# Design review: a minibinder for a molybdopterin synthase sulfur carrier subunit

The target was the molybdopterin synthase sulfur carrier subunit from unclassified Elusimicrobiota.

Target sequence: MAKVTVMIYTTLRKNLGTAKLELAGGNVREILDRLCDYKNPGVEDLIHDPEGNIRQHFVLTLNSEILDNKKTASVPVKDGDILHVFPPVSGG

Starting binder sequence: SRYILYRVILQLIKLHENGIISDDEMDRKASIAMSAVGKEPDPDNFSPETMAFLERMLRKLEQ

Here is the predicted structure of the unmutated complex.
Amino acid sequence: MAKVTVMIYTTLRKNLGTAKLELAGGNVREILDRLCDYKNPGVEDLIHDPEGNIRQHFVLTLNSEILDNKKTASVPVKDGDILHVFPPVSGG
Amino acid sequence: SRYILYRVILQLIKLHENGIISDDEMDRKASIAMSAVGKEPDPDNFSPETMAFLERMLRKLEQ
């Protein structure tokens, strides 16, 4: 398992009360699952759709590369990787 | 299109990693960009106003 720095933005930052976390996992999906477990079960519904995929309006980057939200389980991580998480913000 | 949003996000990350903007400024500008697109029902077809806004935002970030 790798230790990944997860940079947290917008409404998710306010919900979690932190700007970043160090989380461990083998792929991006596992890192996001640990993020959902960090503080409050309500965060799971904020991040994932009913099918368990990250909601499509999220923007995710791993080391400055835009990720496909439907394929996070296929993206391996390594120690020192940086994942940026930008949740959707409702209209205006 | 969604591509302009990606360009804004990647530029913000670059500026933050290079120490040009603070973490709080990155969060504020990211929130502005995500809010602007949050009203769009189609992630592949942003309104002309949203496209122009994001293009202006990107141009300012590249200065």

No experiment stands behind these structures or binding outcomes; all are computed predictions.

## Step 1: Lysine in place of Ser35

The binder's Ser35, in helix 2, rested against target Val89. When lysine was introduced, the predicted complex was about as tight as before. Lys35 kept that contact and also reached target Gly91, apparently to little effect, so the starting design remained the parent sequence.

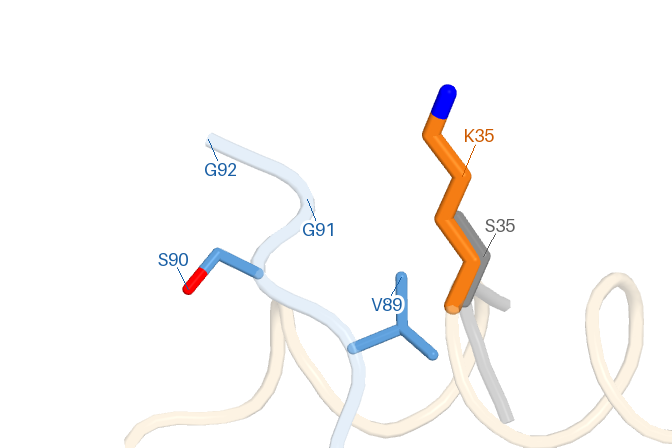
Lysine (orange) in place of Ser35 (gray), with target Val89, Ser90, Gly91 and Gly92 in blue. In every panel, a dashed line is a polar contact in that particular model; only those that persist from model to model count as bonds in the text.

## Step 2: Glutamate in place of Asp44

Asp44 lay in a binder loop, without lasting contact with the target. In summary, glutamate was predicted to be a neutral change, and it was not kept. Glu44 also stayed clear of the target, which probably explained the result, although binder Leu5 settled against target Val59.

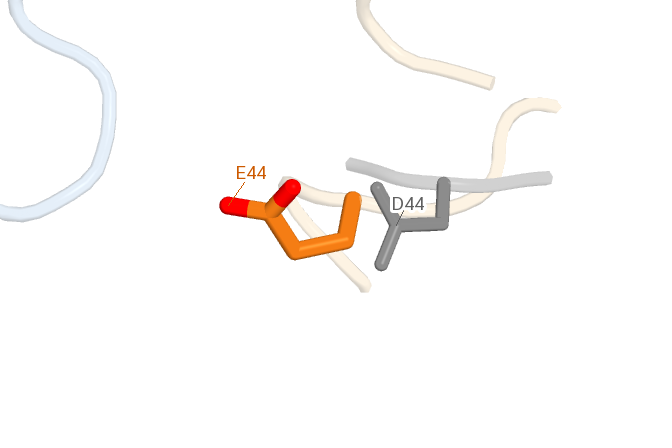
Glutamate in place of Asp44, with no target residue near enough to draw.

## Step 3: Asparagine in place of Asp27

The binder's Asp27, in helix 2, lay against target Tyr9 and Arg13, formed a salt bridge with that arginine and hydrogen-bonded to the backbone of target Thr10. Against the parent sequence, asparagine was predicted to leave binding essentially unchanged. Asn27 lost only the salt bridge, suggesting that shape and hydrogen bonding mattered more here than charge. Aspartate was retained.

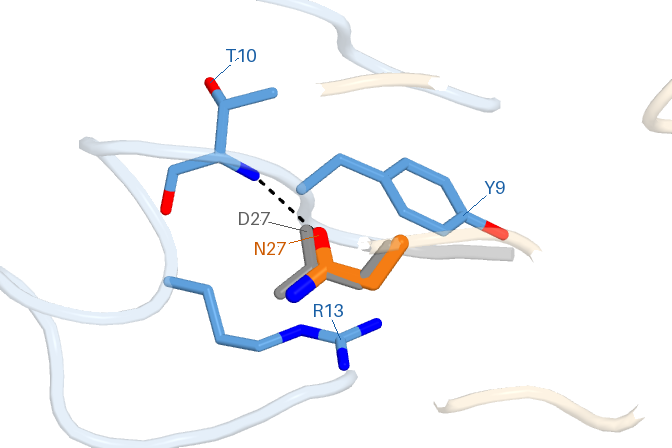
Asparagine in place of Asp27, with target Tyr9, Thr10 and Arg13.

## Step 4: Histidine in place of Leu10

The binder's Leu10, in helix 1, touched target Ser64 and Ile66. Histidine appeared to impair predicted binding and was dropped. His10 still met Ile66 and formed a hydrogen bond to the backbone of Ser64, but a polar ring may have suited the hydrophobic isoleucine less well than leucine did.

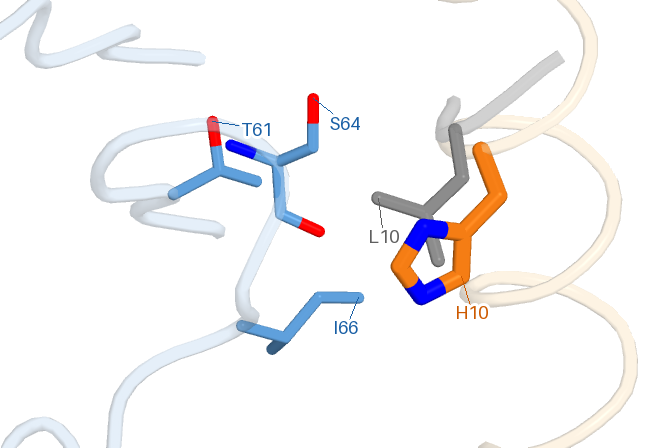
Histidine in place of Leu10, with target Thr61, Ser64 and Ile66.

## Step 5: Leucine in place of Tyr6, tryptophan in place of Asp27, lysine in place of Met34

In helix 1, binder Tyr6 covered target Val59 and Ile66. In helix 2, Asp27 engaged target Tyr9, Thr10 and Arg13, while Met34 met target Val59, Phe86 and Val89. Together, these edits were expected to lower affinity sharply, and none was kept.

The variant could not be placed reliably on the target, so its contacts were unknown. A charge in a hydrophobic patch, a bulky ring at a polar site and the loss of tyrosine were all plausible causes, but could not be separated.

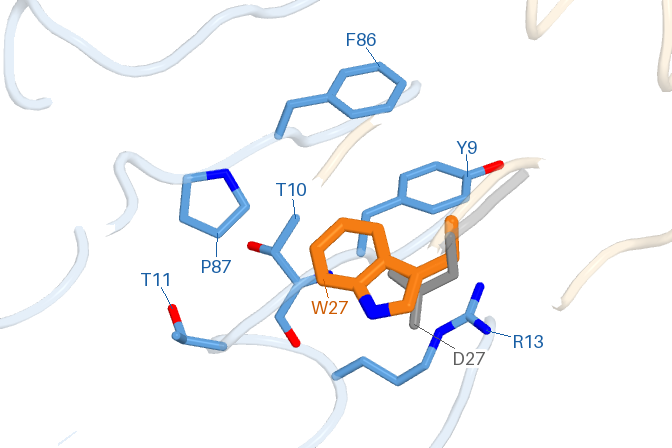
Tryptophan in place of Asp27, with the variant laid onto the earlier design's pose beside target Tyr9, Thr10, Thr11, Arg13, Phe86 and Pro87.

## Step 6: Leucine in place of Ile13

The binder's Ile13, in helix 1, sat on the target's strand residues Thr61, His84 and Phe86. The predicted binding outlook for leucine was neutral, and isoleucine stayed. Leu13 kept Thr61 and His84, but both it and binder Met26 lost Phe86. Binder Leu5 gained contact with target Val59, perhaps offsetting the loss.

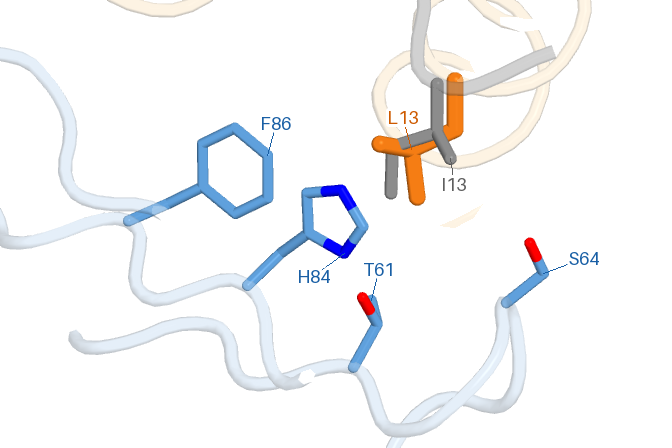
Leucine in place of Ile13, with target Thr61, Ser64, His84 and Phe86.

## Step 7: Methionine in place of Leu5

The binder's Leu5, in helix 1, only grazed target Val59. When methionine was introduced, the modelled complex was about equally tight, and the edit was set aside. Met5 made fuller contact with Val59. Elsewhere, binder Glu40 gained a backbone hydrogen bond to target His57, while binder Arg2 lost its bond to the backbone of target Gln56, possibly an even trade.

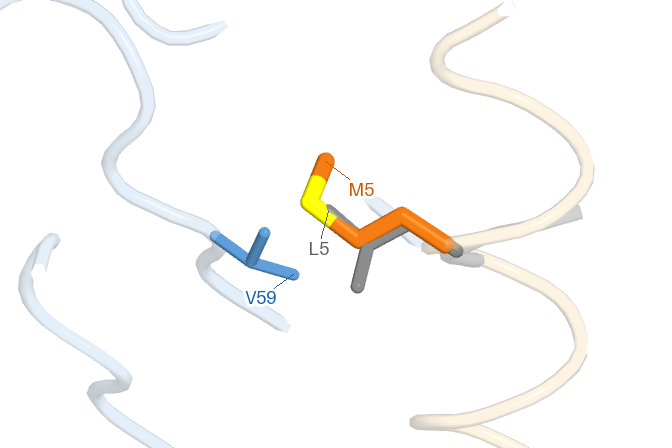
Methionine in place of Leu5, with target Val59.

## Step 8: Tyrosine in place of His16

The binder's His16, in helix 1, brushed target Met7. Tyrosine amounted to a neutral change in predicted binding and was not adopted. The larger ring leaned on Met7 and binder Asp24 formed a salt bridge with target Arg13, but binder Arg2 lost its bond to target Gln56. Added contacts alone did not seem to ensure a gain.

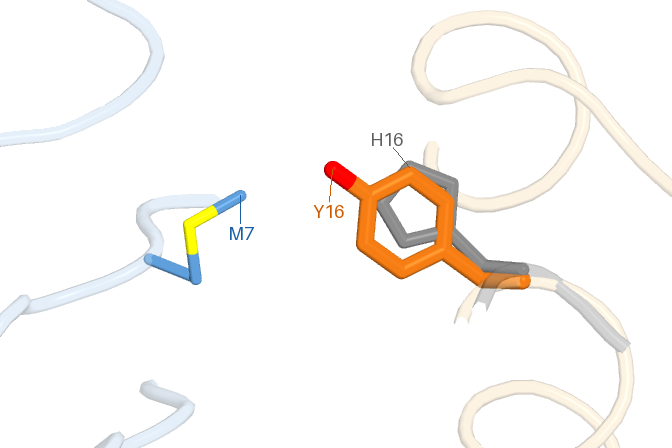
Tyrosine in place of His16, with target Met7.

## Step 9: Valine in place of Ser31

The binder's Ser31, in helix 2, made only glancing contact with target Thr10 and Val89. Compared with the parent sequence, the valine variant was predicted to bind about as well, and it was not kept. Val31 rested on Thr10 alone, perhaps too short to span both residues. The bond from binder Arg2 to target Gln56 was again lost.

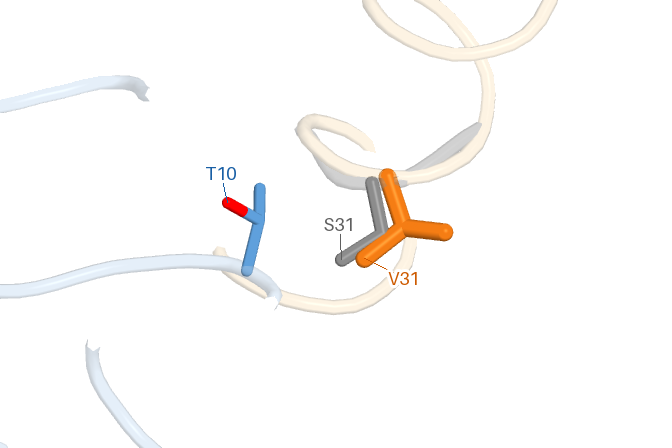
Valine in place of Ser31, with target Thr10.

## Step 10: Glutamine in place of Tyr6, leucine in place of Ile9, glutamate in place of Asp23

In the binder's helix 1, Tyr6 touched target Val59 and Ile66, and Ile9 touched target Val59 and Phe86. In helix 2, Asp23 formed a salt bridge with target Arg13. The combination appeared to weaken predicted binding and was discarded.

Gln6 lost Val59, Leu9 kept its partners, and Glu23 kept the salt bridge while reaching target Met7. Binder Leu10 gained target Thr61, and binder Met26 lost target Phe86. Reduced hydrophobic cover was a plausible cause, though no single edit could be blamed.

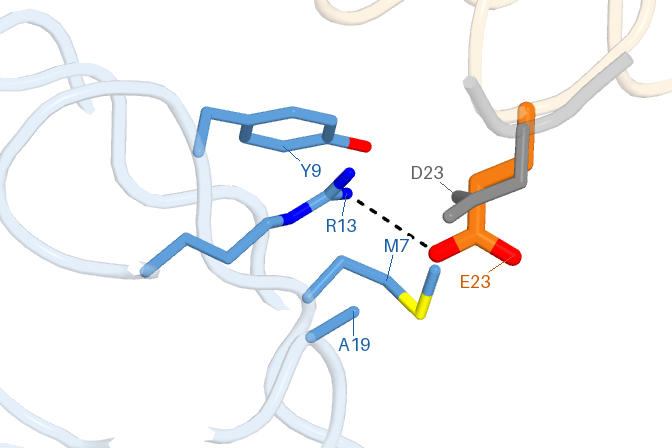
Glutamate in place of Asp23, with target Met7, Tyr9, Arg13 and Ala19.

## Step 11: Glutamate in place of Arg56

The binder's Arg56, in helix 3, had no persistent partner on the target. Glutamate there was expected to leave affinity intact, and the parent sequence stood. Glu56 found no partner either, probably explaining why reversing the charge was tolerated, even though binder Arg2 lost its bond to target Gln56.

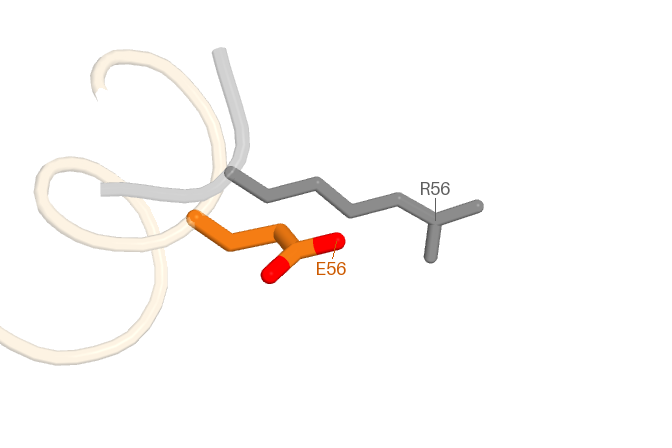
Glutamate in place of Arg56, with no target residue near enough to draw.

## Step 12: Tyrosine in place of Ser31

The binder's small Ser31 scarcely reached target Thr10 and Val89. The predicted binding outlook for tyrosine was positive, and this variant became the parent sequence. Tyr31 lay against both residues. Its long aromatic side chain probably bridged these target loops, which neither serine nor valine had done well.

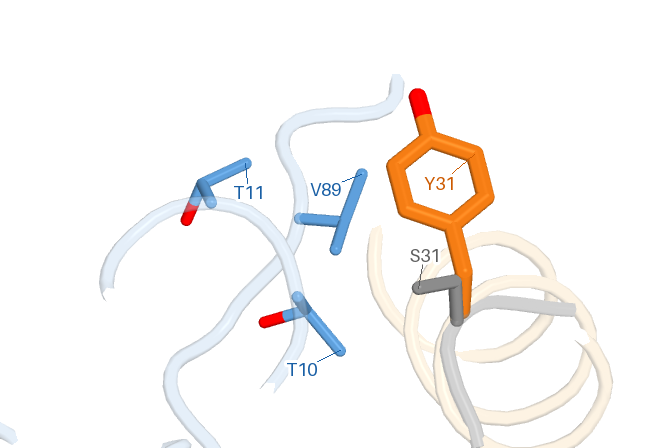
Tyrosine in place of Ser31, with target Thr10, Thr11 and Val89.

## Step 13: Phenylalanine in place of Leu10, aspartate in place of Ser35, valine in place of Pro43

Binder Leu10 touched target Ser64 and Ile66, binder Ser35 touched target Val89, and the binder's loop residue Pro43 rested on target Gln56 and His57. When these edits were introduced, the predicted complex was weaker, so they were dropped.

Phe10 added target Glu65, Asp35 kept Val89, and Val43 lost Gln56. Binder Asp27 also slipped off target Tyr9. Extra bulk in helix 1 or a loop loosened without proline might have contributed, but neither was tested alone.

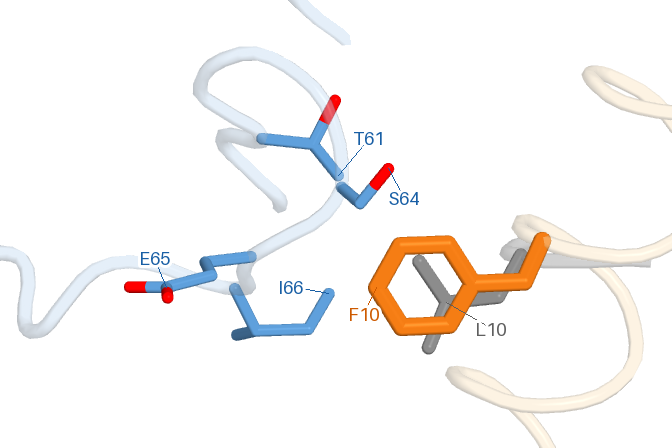
Phenylalanine in place of Leu10, with target Thr61, Ser64, Glu65 and Ile66.

## Step 14: Aspartate in place of Arg2

Arg2, in the binder's N-terminal loop, no longer held a stable target contact in this parent sequence. Aspartate was predicted to be an improvement and was carried forward. Asp2 made no stable contact either, while binder Met34 exchanged its packing against target Val89 for target Thr10, Pro87 and Pro88. Contacts at the edited position did not explain the gain.

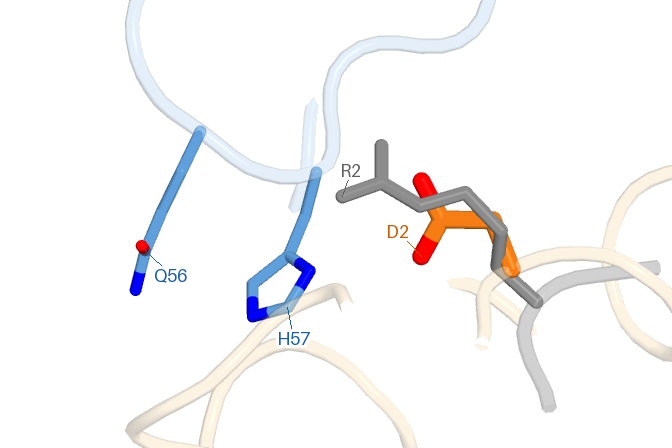
Aspartate in place of Arg2, with target Gln56 and His57.

## Step 15: Glycine in place of Asp23

The binder's Asp23 paired with target Arg13 through a salt bridge. Against the parent sequence, glycine was predicted to make a poorer binder, and it was rejected.

Gly23 hardly reached Arg13. Binder Met34 lost target Thr10 and Pro87 and its backbone hydrogen bond with target Val89, though it regained packing there. Binder Asp24 took up a salt bridge with Arg13, and binder Glu17 hydrogen-bonded to target Ser64. These gains apparently fell short, and glycine's flexibility may also have destabilized helix 2.

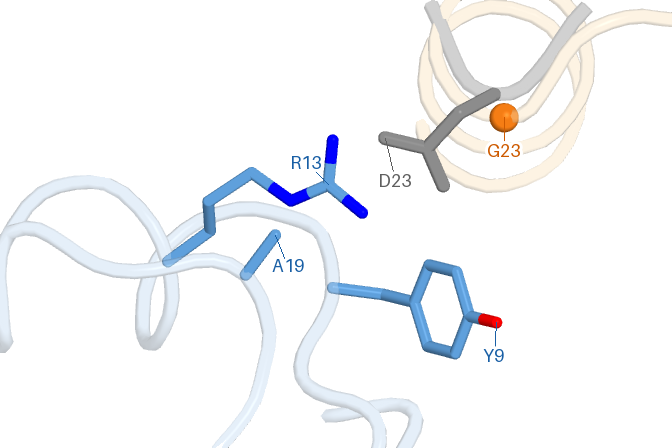
Glycine in place of Asp23, with target Tyr9, Arg13 and Ala19.

## Step 16: Isoleucine in place of Tyr6

The binder's Tyr6 spanned target Val59 and Ile66. Isoleucine appeared to impair modelled binding, so tyrosine stayed. Like glutamine earlier, Ile6 retained only Ile66, suggesting that the ring supplied the reach to cover both. Binder Met34 lost target Pro87 and its backbone bond with target Val89, and binder Glu40 lost a backbone bond to target Gln56. Binder Glu17 gained a hydrogen bond to target Ser64.

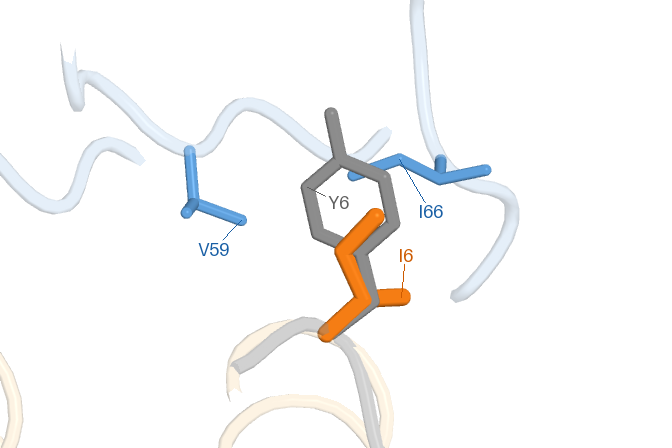
Isoleucine in place of Tyr6, with target Val59 and Ile66.

## Step 17: Valine in place of Ala33, lysine in place of Ser35, glutamate in place of Lys39

In the binder's helix 2, Ala33 had no regular target contact, Ser35 touched target Val89, and Lys39 grazed target Gly92. Together, the edits were expected to raise affinity, and all were kept.

Val33 remained off the interface, Lys35 kept Val89, and Glu39 brushed target Gly91. Binder Glu17 gained a hydrogen bond to target Ser64, while binder Met34 lost target Val59 and binder Glu40 lost its backbone bond to target Gln56. These contacts offered no clear explanation. Lys35 alone had been neutral in the starting design, and no individual edit could be credited.

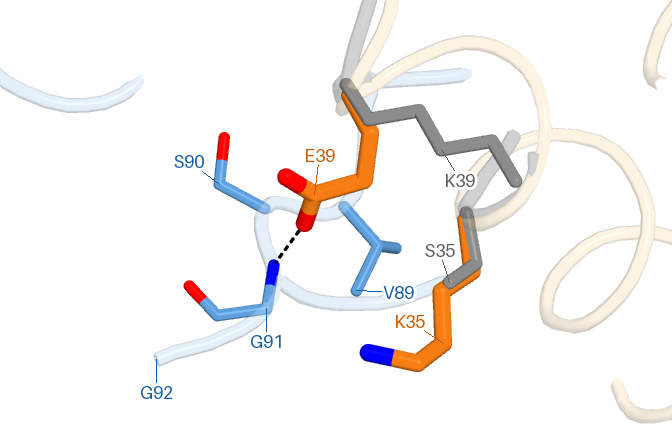
Lysine in place of Ser35 and glutamate in place of Lys39, with target Val89, Ser90, Gly91 and Gly92.

## The final design and what the target favored

The best design carried Asp2, Tyr31, Val33, Lys35 and Glu39. It was predicted to bind far better than the starting design, with a confidently modelled interface.

Final binder sequence: SDYILYRVILQLIKLHENGIISDDEMDRKAYIVMKAVGEEPDPDNFSPETMAFLERMLRKLEQ

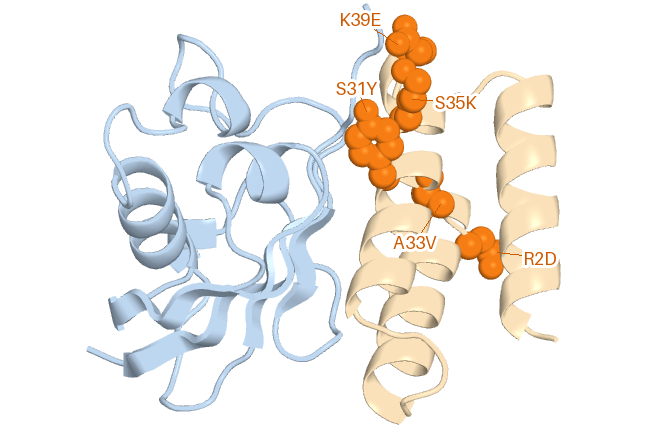
The whole final complex, with the target pale blue, the binder pale orange and side chains that differ from the start as orange spheres.

The predictions favored a hydrophobic binder face, formed by Leu5, Tyr6, Ile9, Leu10, Ile13, Met26, Ala30 and Met34, over target Val59, Ile66 and Phe86. Tyrosine did best at binder position 6, spanning target Val59 and Ile66, and at position 31, spanning target Thr10 and Val89. At the polar edge, they favored aspartate at binder position 23 for target Arg13, and aspartate or asparagine at 27 for the backbone of target Thr10. Binder Val37, Glu40 and Pro41 supplied backbone hydrogen bonds to the target's Gln56–His57 loop, against which binder Pro43 rested. Binder Asp2 and the grouped Val33, Lys35 and Glu39 were also favored, for unclear reasons.

In the binder, the predictions argued against smaller side chains at position 6, histidine at 10 and glycine at 23. Phenylalanine at 10, tryptophan at 27, lysine at 34 and valine at 43 warranted caution, although each fared poorly only alongside other edits.